Designing a nanobody against a HicB-like antitoxin

This site posed a problem of mixed chemistry: a binder had to cover an acidic patch, stretches of exposed backbone and a largely nonpolar helical face all at once. The target was a HicB-like antitoxin domain-containing protein from Bacillota.

Target sequence: MKTLSDYMKMNYRMEIVEDAEEGGFVVSFPELSGCLTCGDTKEKAIVNAIDAKRAWFEAALEAGMEINIPGAPSKDI

Starting nanobody: EVQLVESGGGLVQAGDSLRLSCTASGRTYRIFLMAWFRQAPGKEREFVSVIERSDGSTDYADSVRGRFSISADSAKNTVYLQMNSLKPEDTAVYYCAVSNYVGSENSRRRSIYYHWGQGTQVTVSS

All structures were predicted, and effects on binding were computed from them rather than measured. Numbering runs sequentially along each chain, without an antibody scheme.

Initially the nanobody's CDR1 lay against the target's helix around W56, while CDR3 reached across the strand at T37 and C38 to the acidic D19, E21, E22 and D40. Each candidate made substitutions in the parent, the best nanobody so far, and was compared with it.

R110->G/S111->P, in CDR3, was predicted to weaken binding. R110 had formed salt bridges with target E21 and E22, and S111 hydrogen bonds with target D19 and E22. The candidate had no reliable pose, but losing the charge and hydroxyl, or distorting the loop, could explain the decline.

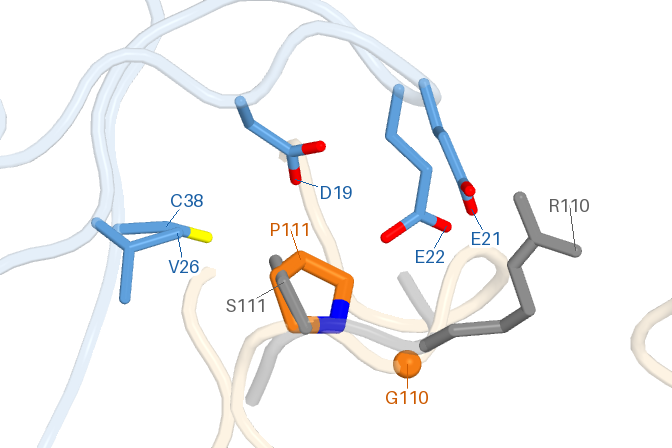
R110->G/S111->P overlaid on the parent's pose near target D19, E21 and E22, with old side chains gray, new ones orange and target residues blue. Throughout, dashed lines are the polar contacts of just the one model drawn; some don't hold up in repeat predictions, and the text doesn't count them.

With N100->V/S111->T, both in CDR3, computed binding went down. N100 had hydrogen-bonded to the backbone of target G34, which a valine side chain cannot do. Threonine kept a hydroxyl but added bulk. An uncertain pose left the cause unresolved.

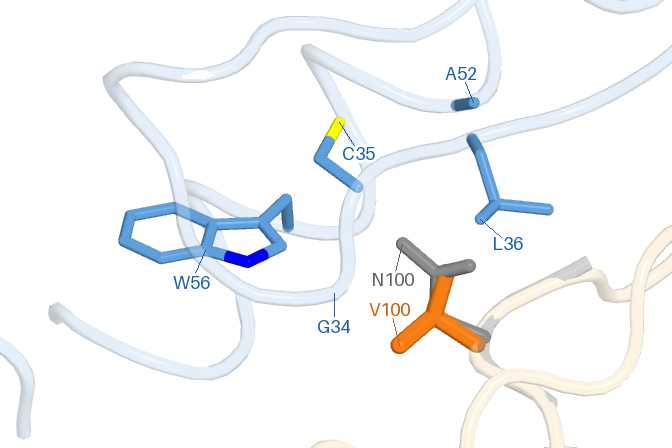
N100->V overlaid on the parent's pose near target G34 and W56.

N100->Q/R109->Q scored below the parent, with no dependable pose. In CDR3, R109 had paired with target D19 and D40, touched E22 and C38, and hydrogen-bonded to the G23 backbone. Neutral glutamine could not form those salt bridges, though lengthening residue 100 may also have mattered.

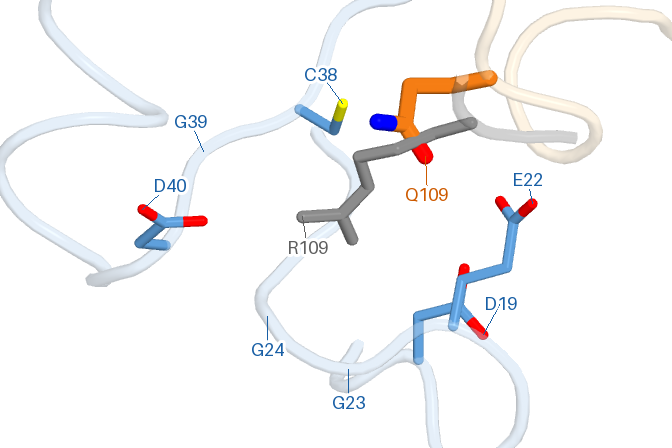
R109->Q near target D19, E22 and D40.

F32->W/Y113->V was predicted to weaken binding. F32 in CDR1 had rested on target A55 and A59, while Y113 in CDR3 only grazed target L36. Tryptophan may have fitted the helix poorly, but the model was too uncertain to tell.

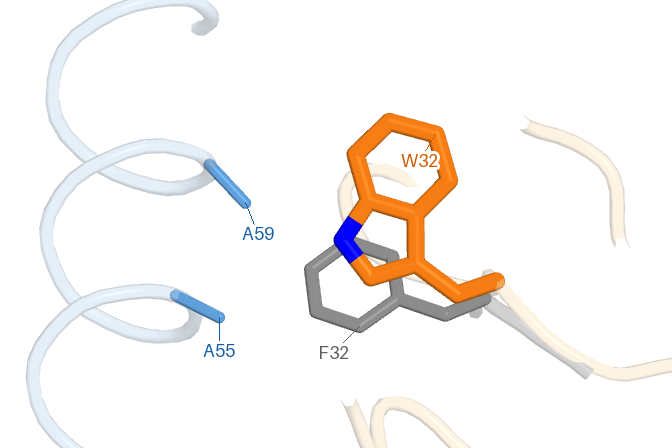
F32->W overlaid on the parent's pose near target A55 and A59.

Y29->A/F32->K, in CDR1, left computed binding about level, and the parent stayed. Y29 had covered target A59, A60, A63 and M65. Alanine only brushed that patch and lysine found no lasting partner, while binder R30 gained contact with target A59. The contacts did not explain why losing both rings cost so little.

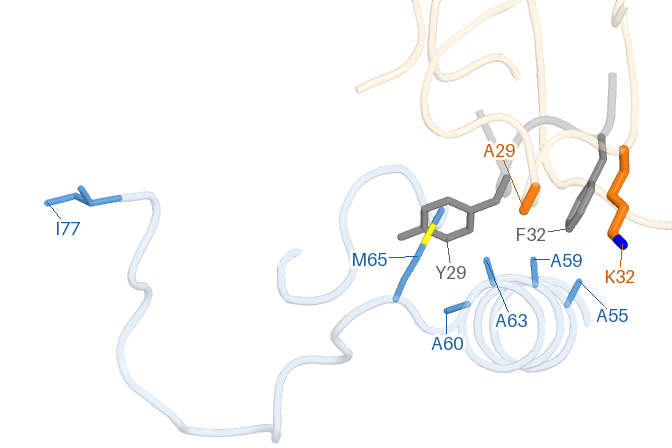
Y29->A/F32->K near target A55, A59, A63 and M65.

Computed binding went down with R27->N/R109->L. R27 in CDR1 had scarcely reached target M65, so replacing R109's charge with hydrocarbon beside the target's acids seemed the likelier cause. No trustworthy pose was available to confirm it.

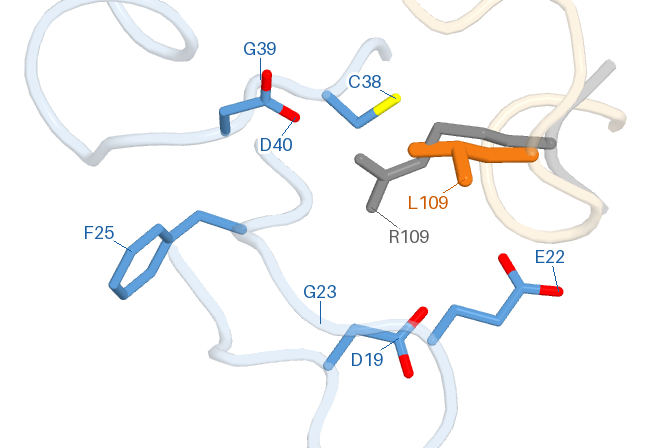
R109->L near target D19, E22 and D40.

Y29->R/Y114->F scored below the parent and could not be placed reliably. It put a charge where Y29 had met the nonpolar helix, and removed the hydroxyl from CDR3's Y114, which had lain against target G34. Either might have been responsible.

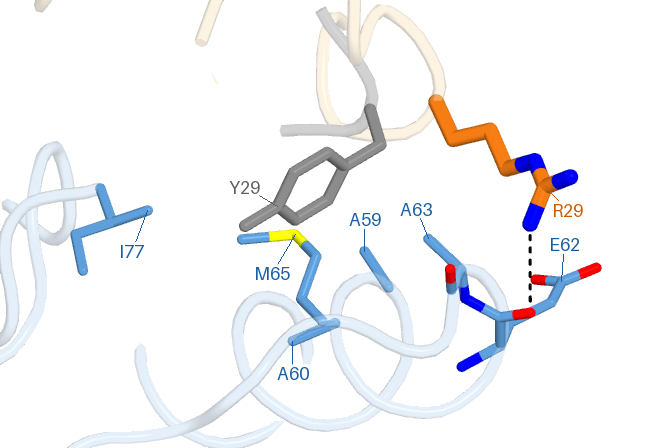
Y29->R near target A59, A63 and M65.

R30->L/N100->F was predicted to strengthen binding and became the parent. In CDR1, L30 gave up arginine's hydrogen bond to the target S33 backbone but stayed against target W56. F100 traded the bond to target G34 for contact with A55, W56 and A59, and binder Y114 reached target L36. Burying more nonpolar surface plausibly outweighed the lost bonds.

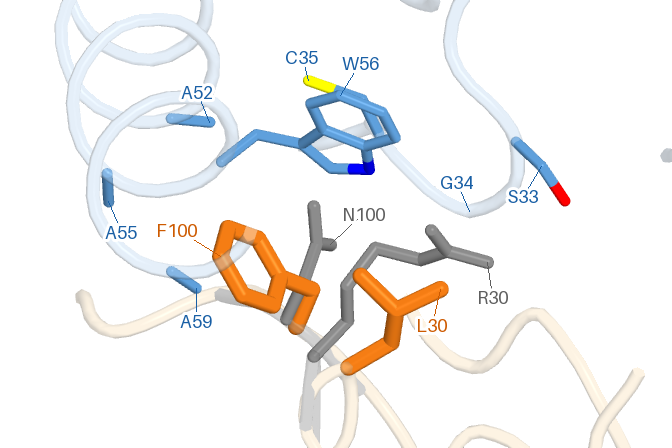
R30->L/N100->F near target S33, G34, W56 and A59.

Y101->R/R109->D, in CDR3, scored far below this parent and had no credible pose. Y101 had been lightly touching target L36, T37 and N48. Aspartate at 109 replaced a salt bridge to target D19 with a like charge, so repulsion probably contributed.

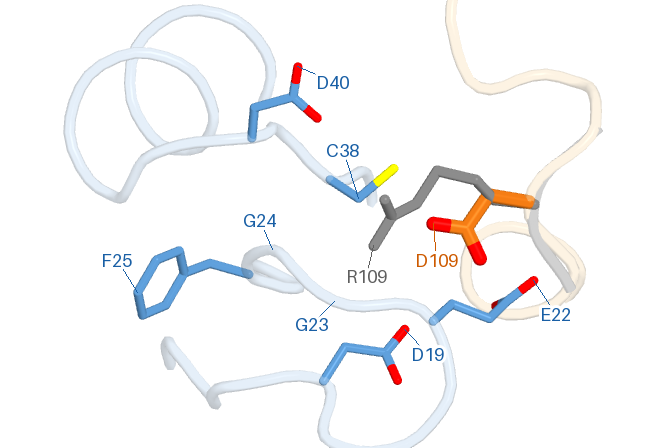
R109->D overlaid on the parent's pose near target D19, E22 and D40.

With R109->Y/I112->V, computed binding went down. Tyrosine touched target E22 but lost arginine's links to D19, G23 and C38. Valine preserved CDR3's contact with target T37 and C38. Binder R110 gained a salt bridge to target E22, apparently too little to compensate, and F100 slipped off target A59.

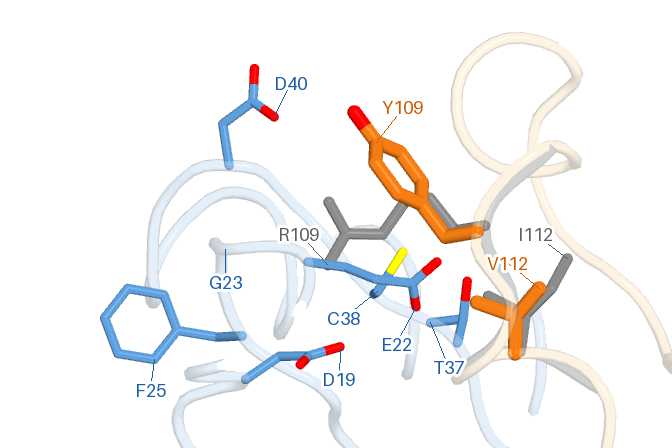
R109->Y/I112->V near target D19, E22, T37 and C38.

F100->N/S107->R, in CDR3, scored above the parent and replaced it. The restored asparagine hydrogen-bonded to the backbone of target G34 and L36, and binder F32 regained target A55 and A59. Neither residue at 107 made a stable contact, though arginine may have added distant attraction to the acids. In hindsight, L30 may have supplied the earlier gain.

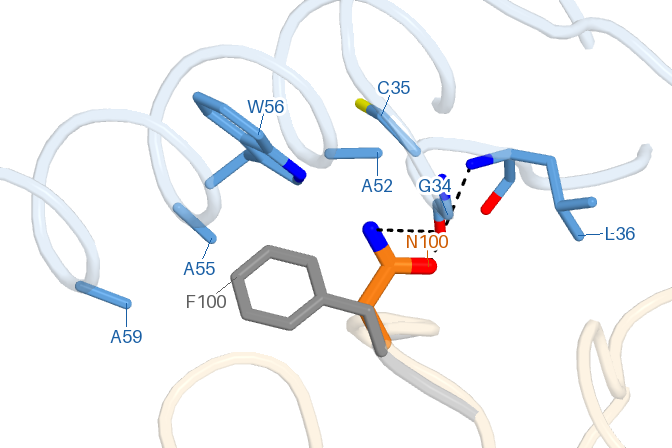
F100->N near target G34, L36 and W56.

N100->S/S111->A was predicted to strengthen binding and was carried forward. Serine kept the bond to target G34 but not L36, which binder Y114 also left. A111 lost the hydroxyl's bonds to target D19 and E22, keeping only a backbone bond to E22. These losses did not explain the gain, though burying polar groups has a cost that their hydrogen bonds may not repay.

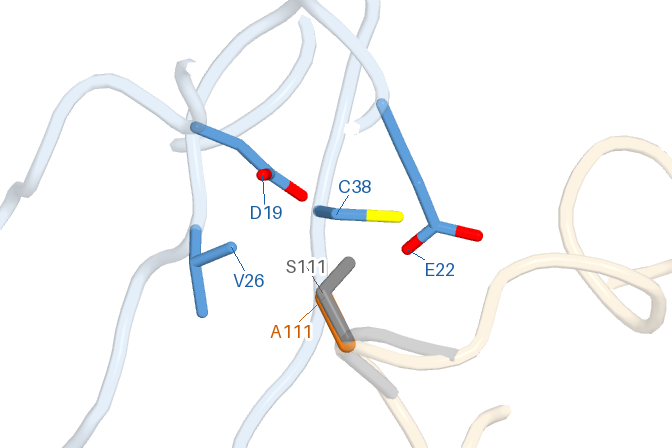
S111->A near target D19 and E22.

R27->W/R109->I scored about even with the parent and was not kept. R27 had skimmed target S33, whereas tryptophan lay against target I77. Isoleucine touched target E22 and C38 but lost the bonds to D19, D40 and G23. The new CDR1 contact may have offset that loss.

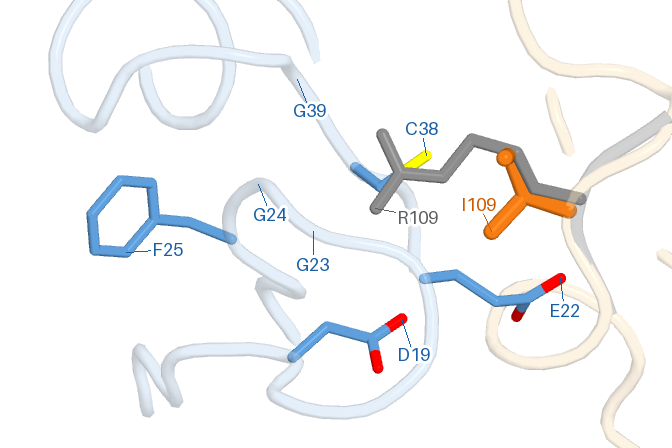
R109->I near target D19, E22 and C38.

Computed binding went down with L30->V/R110->W. Valine still met target W56. Tryptophan lay along target E21 and E22 and hydrogen-bonded to E22, but the salt bridge to E21 was gone. Although binder Y114 regained target L36, the missing charge or the shorter side chain at 30 evidently cost more.

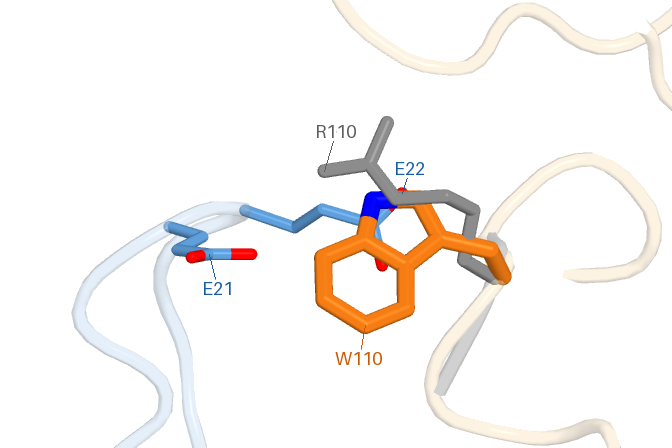
R110->W near target E21 and E22.

L30->Y/S100->A was predicted to weaken binding sharply. Tyrosine remained against target W56, while alanine lost the hydrogen bond to target G34 and hardly reached it. That bond may have mattered, but F100 had done without it, so a poor fit for the bulkier tyrosine was also plausible.

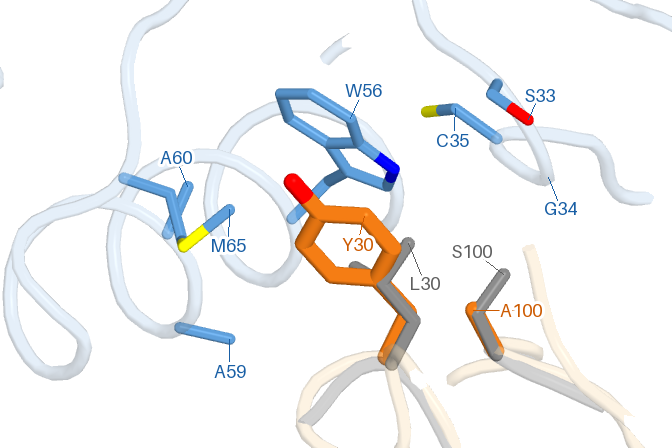
L30->Y/S100->A near target G34 and W56.

F32->T/Y101->L scored far below the parent. Threonine no longer reached target A55 and A59, while leucine kept contact with target T37. Because F32 had been replaced earlier without net cost, the loss of Y101's ring and hydroxyl may have shared the blame.

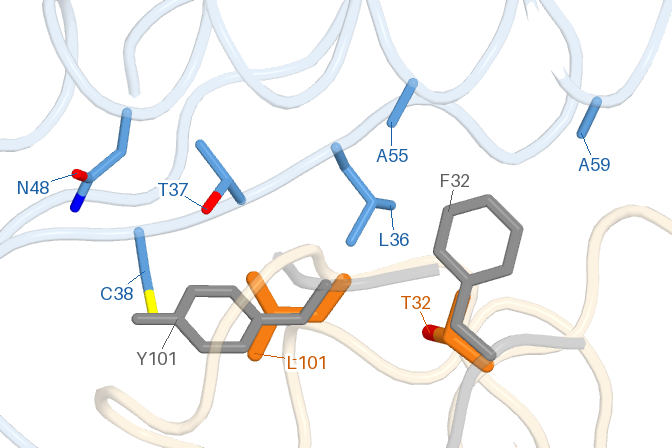
F32->T/Y101->L near target T37, A55 and A59.

With V102->S/N106->V, in CDR3, computed binding went up, giving a new parent. V102 had grazed target D51, A52 and A55, and serine left them. V106 retained contact with target C38, a suitable neighbor for a nonpolar side chain. Binder Y101 now lay against target N48 and D51 and hydrogen-bonded to N48, suggesting that the pair helped indirectly by letting its ring settle.

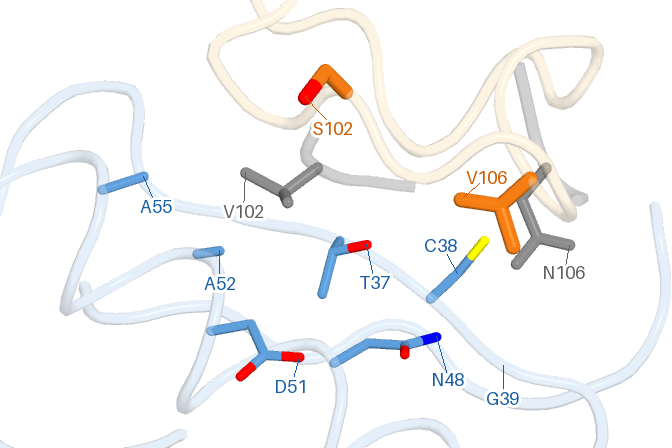
V102->S/N106->V near target C38, N48 and D51.

S100->T/R109->H sent computed binding far down. Threonine kept the bond to target G34. Histidine, shorter and mostly neutral, kept only target C38, losing arginine's salt bridges to D19, E22 and D40 and its bond to G23. Binder Y101 also left target T37 and N48, and a new R110 salt bridge to target E22 apparently could not make up the difference.

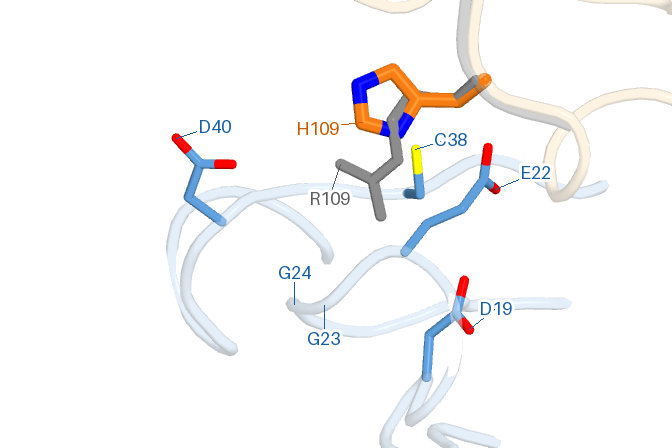
S100->T/R109->H is represented by its substitution at 109, near target D19, E22 and D40.

F32->T/S100->Q scored below the parent. Threonine again lost the helix. Glutamine exchanged the bond to target G34 for one to the A52 backbone and touched target W56. Binder Y101 lost target T37 and N48 here too, hinting that enlarging residue 100 disturbed its neighbor.

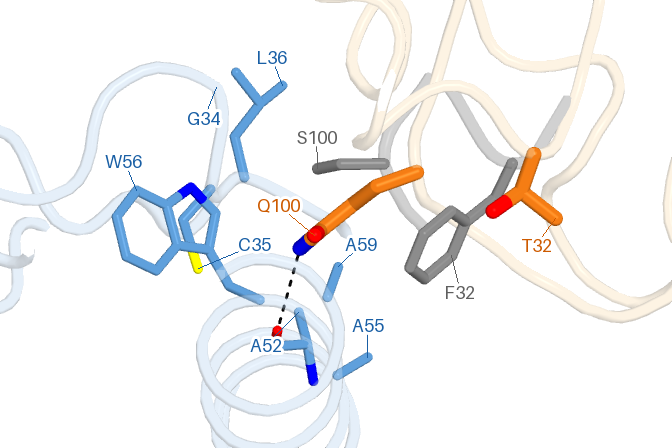
F32->T/S100->Q near target G34, A52, W56 and A59.

The best design overall came from the V102->S/N106->V candidate and carried R30->L/N100->S/V102->S/N106->V/S107->R/S111->A. It scored far above the starting nanobody, with a confidently predicted interface.

Final nanobody: EVQLVESGGGLVQAGDSLRLSCTASGRTYLIFLMAWFRQAPGKEREFVSVIERSDGSTDYADSVRGRFSISADSAKNTVYLQMNSLKPEDTAVYYCAVSSYSGSEVRRRRAIYYHWGQGTQVTVSS

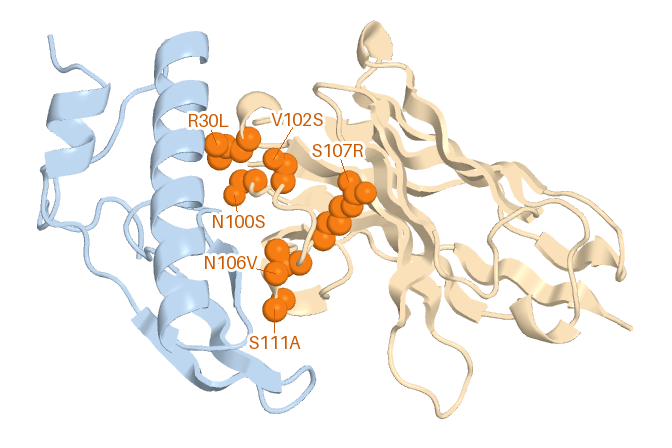
The final complex, with the target pale blue, the nanobody pale orange and side chains that differ from the start as orange spheres.

Since substitutions came in pairs, individual preferences remained inferences. At the target's acidic patch, the predictions favored arginine at binder positions 109 and 110, with alanine sufficient at 111. Along the target's T37 and C38, they favored nonpolar side chains at binder 106 and 112, and tyrosine at 101 reaching on to target N48, with a small neighbor at 102. At target G34, they favored a small hydrogen-bonding residue at binder 100, with Y114 alongside. On the helix, they favored leucine at binder 30 against target W56, flanked by Y29 and F32, although those rings were once replaced together without net cost.

The predictions argued against an acid at 109, against giving up either arginine without a compensating contact, and against glycine and proline together at 110 and 111. Nor did they reward polar contacts for their own sake: the favored design had shed several hydrogen bonds while keeping its charge pairing and nonpolar fit.